Fitting a minibinder to a Lactococcus ASCH domain

On one helix of an ASCH domain-containing protein from Lactococcus sits a glutamate that our starting minibinder surrounds with arginines. It belongs to a site that mixes charged helices with loops bearing aromatic side chains. Every structure here is predicted, and every binding outcome is computed from those models rather than measured.

Target: MKALEQAYWQKFKAATNIASPLFGSSWSFGNTAKMADDLGQLVLEGKKTGTTSALAFYELEGAALPRANKVYDMLLNGANDPIAILQTKKVKRFMFNDVTEEMARLEGEGDLSIAYWQAAHREVFKTAFARENLTYDEANLALIYEEFEVIYK

Starting binder: GLTMQYEPRGPRHVAELPHGDAYVYIRYRRKSNIDTGTDTYRIRARYFDGKNKARYAIRLEVEIDSDDIRAFLERLAAEVIAKAEATIAAE

Here is the predicted structure of the unmutated complex.
Amino acid sequence: MKALEQAYWQKFKAATNIASPLFGSSWSFGNTAKMADDLGQLVLEGKKTGTTSALAFYELEGAALPRANKVYDMLLNGANDPIAILQTKKVKRFMFNDVTEEMARLEGEGDLSIAYWQAAHREVFKTAFARENLTYDEANLALIYEEFEVIYK
Amino acid sequence: GLTMQYEPRGPRHVAELPHGDAYVYIRYRRKSNIDTGTDTYRIRARYFDGKNKARYAIRLEVEIDSDDIRAFLERLAAEVIAKAEATIAAE
Repeated sequence: MKALEQAYWQKFKAATNIASPLFGSSWSFGNTAKMADDLGQLVLEGKKTGTTSALAFYELEGAALPRANKVYDMLLNGANDPIAILQTKKVKRFMFNDVTEEMARLEGEGDLSIAYWQAAHREVFKTAFARENLTYDEANLALIYEEFEVIYK
Repeated sequence: GLTMQYEPRGPRHVAELPHGDAYVYIRYRRKSNIDTGTDTYRIRARYFDGKNKARYAIRLEVEIDSDDIRAFLERLAAEVIAKAEATIAAE
């Protein structure tokens, strides 16, 4: 698997005109292997160009927030195989109840509606907060939205 | 058995192991060096008793191949349970 990530990165570097691209990290979407496959396929089809994470978990991990136009990330499928190189192009902090129609559409799930987006993300975030013994307070839920581009696939 | 899950993008990876009314909760994050191919895992494991109170915790940073992380976390969870139960029994 590690050798696959290094090999995929080298193929990207050989194919791109980008001088000395900076590697960010490798990751997959969702919280199951099936979800990673399904959401990854939406990215490959151009239907998913947005993603949302909870600010609280960046803070718990002491991790830097994503920055636009800095690093190239490697997207993995449910089997942890590399399937694309992405670059974040926009980053926005927002509250759960302030999600826009465009944000929900660009995340590419279900009928692309705000209602679907909220139902799906509510379940993911409630579960994650419970595991941290944090109170889930949707009205005060701060989130990080990213728009990204597929740079290589 | 040990349940492992990804969180939405960002710091990721939670593993849980039920143990009666208690459970072990593990947060871990892989940091990879794409040039050298090394993985470092930052791991925090906690034992929560049946009243959802943390009774034992450990933090560690280890270099482990990503193919071996599941087996490592399984062994870590067993050790955390053993240490937590020994502490509780001494009370």

Each variant mutates the binder, building on the best design so far. Only improvements carry forward.

Does R27→Q/D39→P/D67→R outperform the starting design? Binder R27 forms salt bridges with target E61 and E132, while D39 grazes target K2 and D67 has no stable contact.

Prediction: No, it does far worse. The model cannot place the binder reliably. Lost charge pairing or a proline disrupting a strand could be responsible.

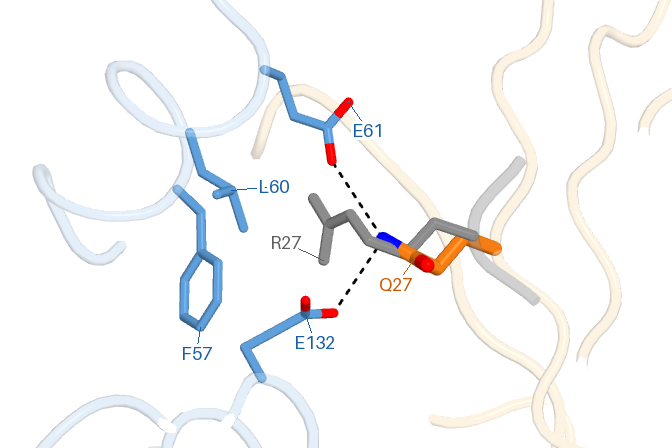
R27→Q near target E61 and E132, with the old side chain gray, the new one orange and target residues blue. These views use one predicted model apiece and draw its polar contacts as dashes; the text goes by what most predictions agree on, which may be fewer bonds.

Does I34→W/S66→N gain or lose affinity? Binder loop residue I34 nestles against target Q6, W9 and F23, and helical S66 brushes target M1.

Prediction: It loses affinity. No dependable pose emerges. Tryptophan may be too bulky for the isoleucine's niche, though its effect is not isolated.

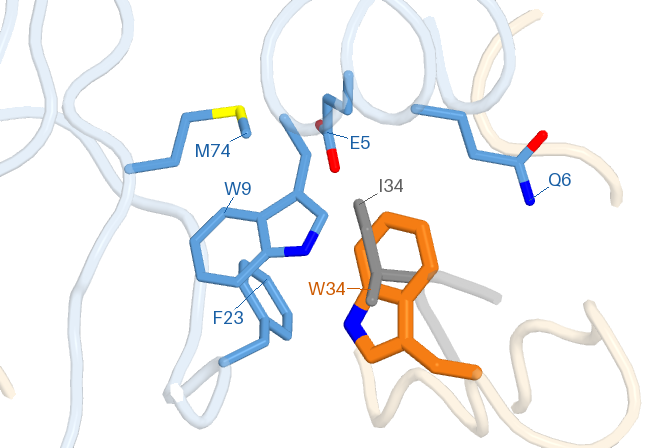
I34→W beside target Q6, W9 and F23.

Is P8→Y/R27→Y a tighter or looser binder? Binder loop residue P8 rests on target V124, and strand residue R27 pairs with target E61 and E132.

Prediction: Neither; modelled affinity is about the same. Y8 lies against target G30, and Y27 against target E61. The new packing may offset the lost salt bridges.

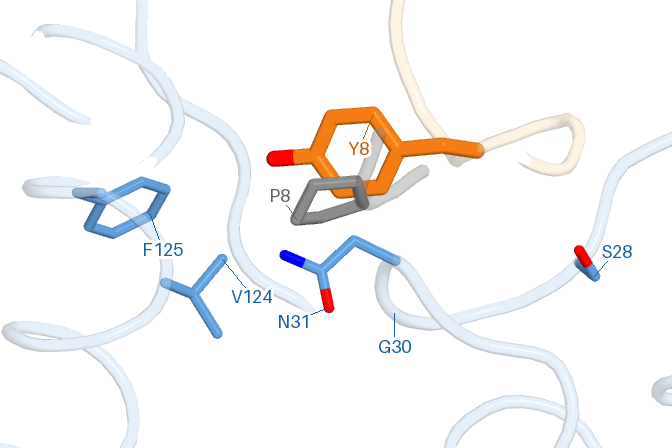
P8→Y near target G30 and V124, with the old binder overlaid on the new pose.

What change in binding follows Y6→F/R44→F/R46→K? On the binder's strands, Y6 skims the target loop around N31, while R44 and R46 form salt bridges with target E132.

Prediction: None. F6 settles against target S28 and N31, F44 loses steady contact, and K46 only grazes the target. These salt bridges seem dispensable here, or other packing compensates.

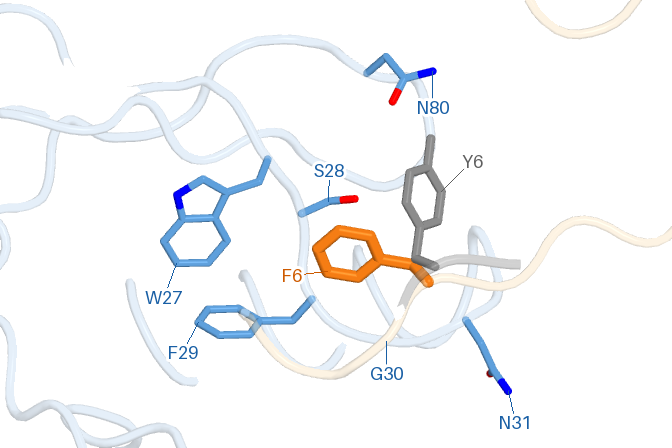
Y6→F beside target S28, G30 and N31.

Does R12→T/S32→L/R44→Y outperform the best design so far, still the starting one? Binder loop residue R12 has no stable partner, strand residue S32 brushes target F23, and R44 pairs with target E132.

Prediction: Yes, by a large margin, and all three mutations carry forward. The pose shifts. T12 hydrogen-bonds to target E61, L32 packs against target E5 and F23, and Y44 grazes target L60. Binder R29 gains a salt bridge to target E61, while binder R9 loses its bridge to target D73. Leucine plausibly covers the aromatic F23 better than serine does, but no single mutation can take the credit.

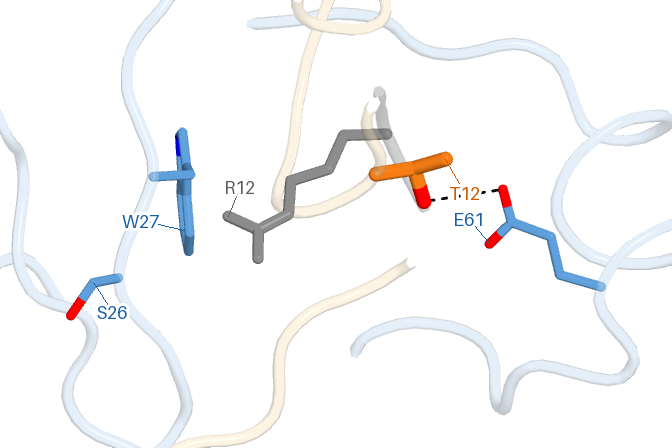
R12→T near target S26, W27 and E61.

If we introduce R9→N/Y23→R, should we expect improvement? Binder loop residue R9 now only skims target F29 and the T51–S53 strand, and strand residue Y23 makes no lasting contact.

Prediction: Yes, and this becomes the best design so far. N9 hydrogen-bonds with target T52's backbone and with S53, and R23 with target R131's backbone. A short amide may fit against the target strand better than arginine, whose length seems more useful at position 23.

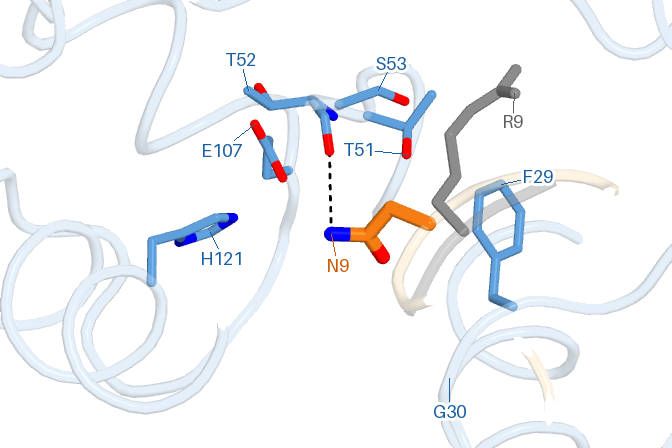
R9→N beside target F29, T51, T52 and S53.

Is it fair to say that R30→A/L32→F beats the best design so far? Binder strand residue R30 touches target M1, forms a salt bridge with E5 and hydrogen-bonds to S26. Binder L32 covers target E5 and F23.

Prediction: No, it falls far behind. A30 loses those contacts, while F32 meets target K2, Q6 and F23. Removing arginine's polar network is a likely cause, though the larger ring may contribute.

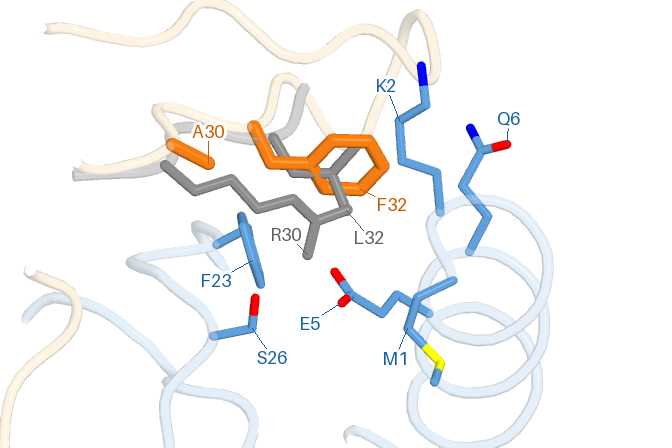
R30→A/L32→F near target E5, F23 and S26.

Does affinity rise or fall with R29→F/D35→M/N52→L? Binder strand residue R29 pairs with target E61. In the binder's loops, D35 brushes target Q6 and K13, and N52 hydrogen-bonds to target N133.

Prediction: It falls. F29 has no stable contact, L52 keeps only a backbone hydrogen bond to target N133, and M35 makes one to target Q6. The lost polar side-chain interactions probably outweigh that gain.

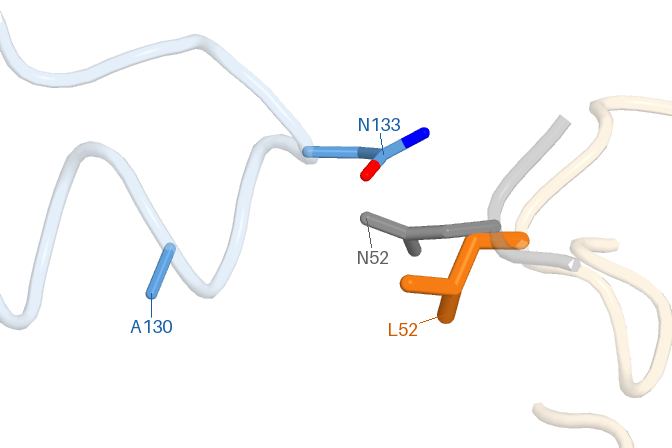
N52→L beside target A130 and N133.

Does D35→Y/F48→E bind more tightly or more loosely? Binder D35 lightly touches target Q6 and K13, and strand residue F48 leans on target N133.

Prediction: More loosely. Y35 packs against and hydrogen-bonds to target W9, and E48 hydrogen-bonds to target N133, but binder N52 loses its own bonds there. Disturbing that arrangement may cost more than the new contacts repay.

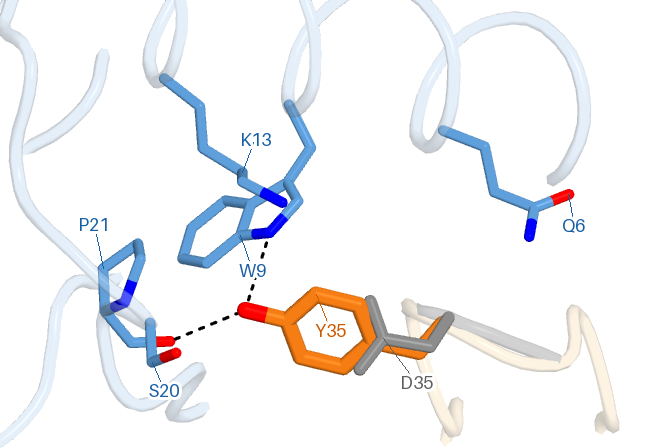
D35→Y near target Q6, W9, K13 and P21.

What verdict describes the effect of Y6→P/Y25→V? Binder Y6 touches target N31 and hydrogen-bonds to N80, while strand residue Y25 lies against target R131 and E132.

Prediction: Improvement. Both mutations carry forward. P6 still touches target N31, and V25 target R131. Binder P8 gains a backbone-to-backbone hydrogen bond with target G30, and binder E7 a salt bridge with target R131, despite nearing the like-charged E132. Smaller side chains may let this binder loop settle more favorably.

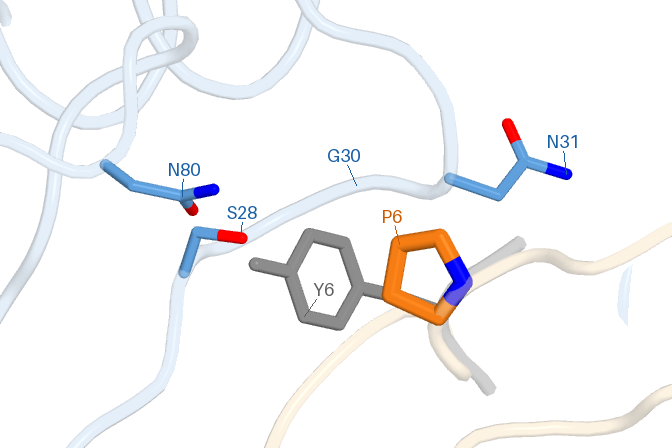
Y6→P beside target G30, N31 and N80.

Does G10→A/V14→N/R30→H outperform the best design so far? Binder loop residue G10 skims target W27 and S28, strand residue V14 touches target R131, and R30 engages target M1, E5 and S26.

Prediction: No, it underperforms. A10 and N14 keep similar contacts, but H30 holds none steadily. Histidine, shorter and mostly neutral, probably cannot replace arginine opposite target E5.

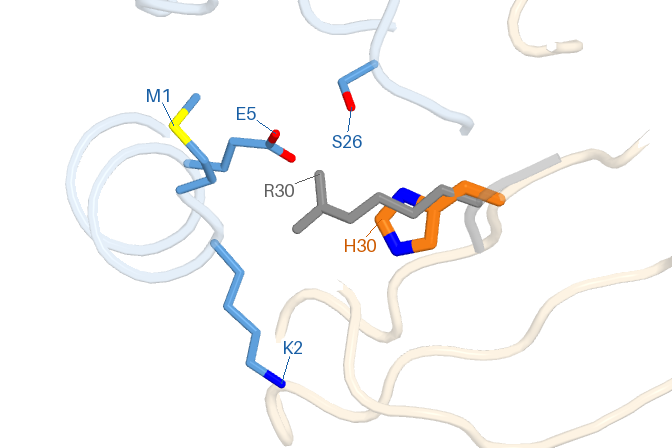
R30→H near target M1, E5 and S26.

Should we expect R27→N/G37→Y to improve the binder? Binder R27 lies across target F57 and L60 while bridging E61 and E132. The backbone of binder strand residue G37 hydrogen-bonds to target K2.

Prediction: No, expect a decline. N27 touches target L60 and hydrogen-bonds to E132, while Y37 trades target K2 for Q6 and Q10. Since tyrosine was tolerated at 27 in an earlier pose, lost packing may matter as much as lost charge, and Y37 may share the blame.

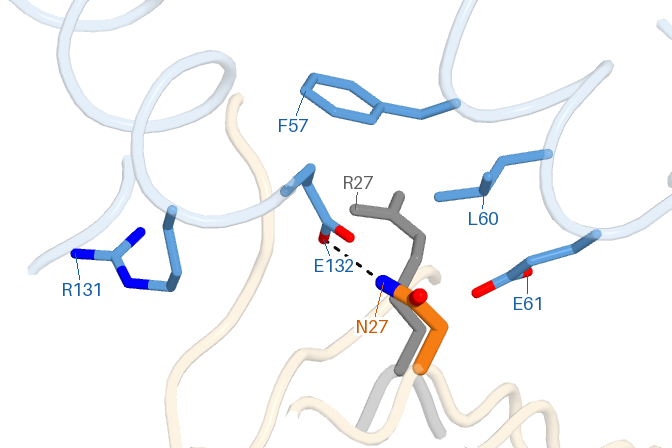
R27→N among target F57, L60, E61 and E132.

Can we say that R30→S/G37→M surpasses the best design so far? Binder R30 reaches target M1, E5 and S26, and G37 bonds to target K2.

Prediction: No, it does worse. S30 hydrogen-bonds to target K2, and M37 rests against target K2 and Q6. These contacts apparently fail to replace the salt bridge and backbone bond.

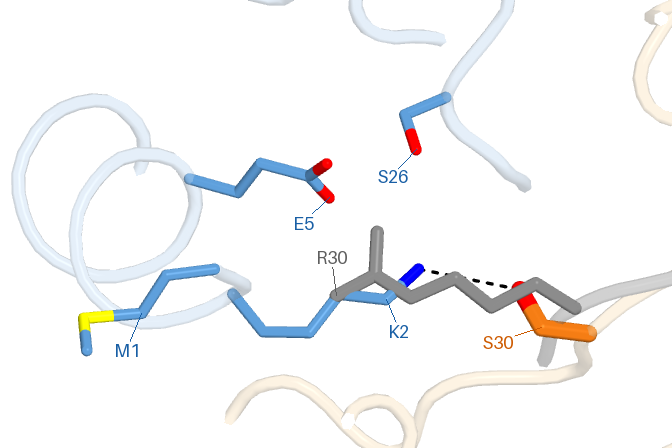
R30→S near target K2, E5 and S26.

Does R30→L/L32→F gain or lose affinity? Binder R30 and L32 both contact target E5, with R30 also reaching target M1 and S26, and L32 target F23.

Prediction: It loses a great deal. L30 finds no steady partner, and F32 again meets target K2, Q6 and F23. Hydrophobic bulk seems no substitute for arginine. Both F32 variants fall further than the other position 30 variants, hinting that the ring adds its own cost.

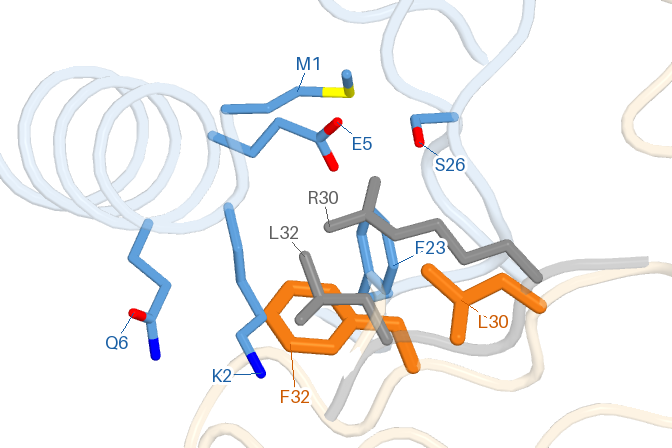
R30→L/L32→F near target K2, E5, Q6 and F23.

Is R23→H/R46→F tighter or looser than the best design so far? Binder R23 hydrogen-bonds to target R131's backbone, while R46 touches target L60 and pairs with E132.

Prediction: Much looser. H23 and F46 only graze those partners. Lysine was tolerated at 46 earlier, even without a salt bridge, so positive charge may be what counts there, though the loss at 23 could also explain the drop.

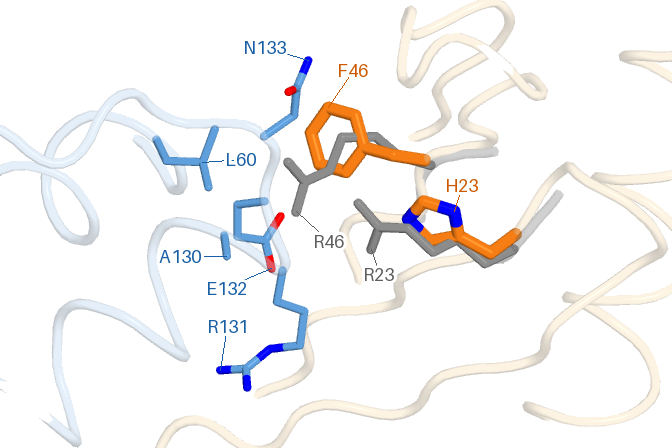
R23→H/R46→F near target L60, R131 and E132.

The best design overall is Y6→P/R9→N/R12→T/Y23→R/Y25→V/S32→L/R44→Y, predicted to bind far better than the start.

Final binder: GLTMQPEPNGPTHVAELPHGDARVVIRYRRKLNIDTGTDTYRIYARYFDGKNKARYAIRLEVEIDSDDIRAFLERLAAEVIAKAEATIAAE

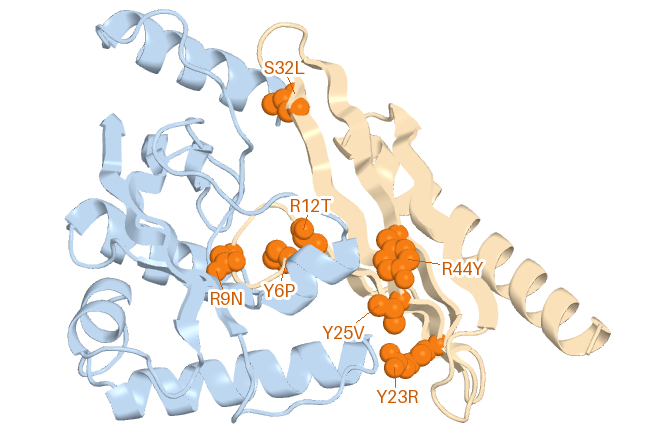
The final complex, with the target pale blue, the binder pale orange and side chains that differ from the start as orange spheres.

The predictions favor long, positive binder side chains facing the target's glutamates: R30 at E5, R27 and R29 at E61, and R27 and R46 at E132. Position 30 has the most consistent support, since every replacement there fares worse, though always alongside other mutations. Near target F23, they favor medium aliphatic residues, binder L32 and I34.

Elsewhere they favor compact hydrogen-bonding residues at binder positions 9, 12 and 52, small nonpolar ones at 6 and 25, and an arginine at 23 that reaches the target backbone. They argue against aromatic rings at 32 and 34, bulk in place of G37, and disturbing binder F48 and N52 around target N133.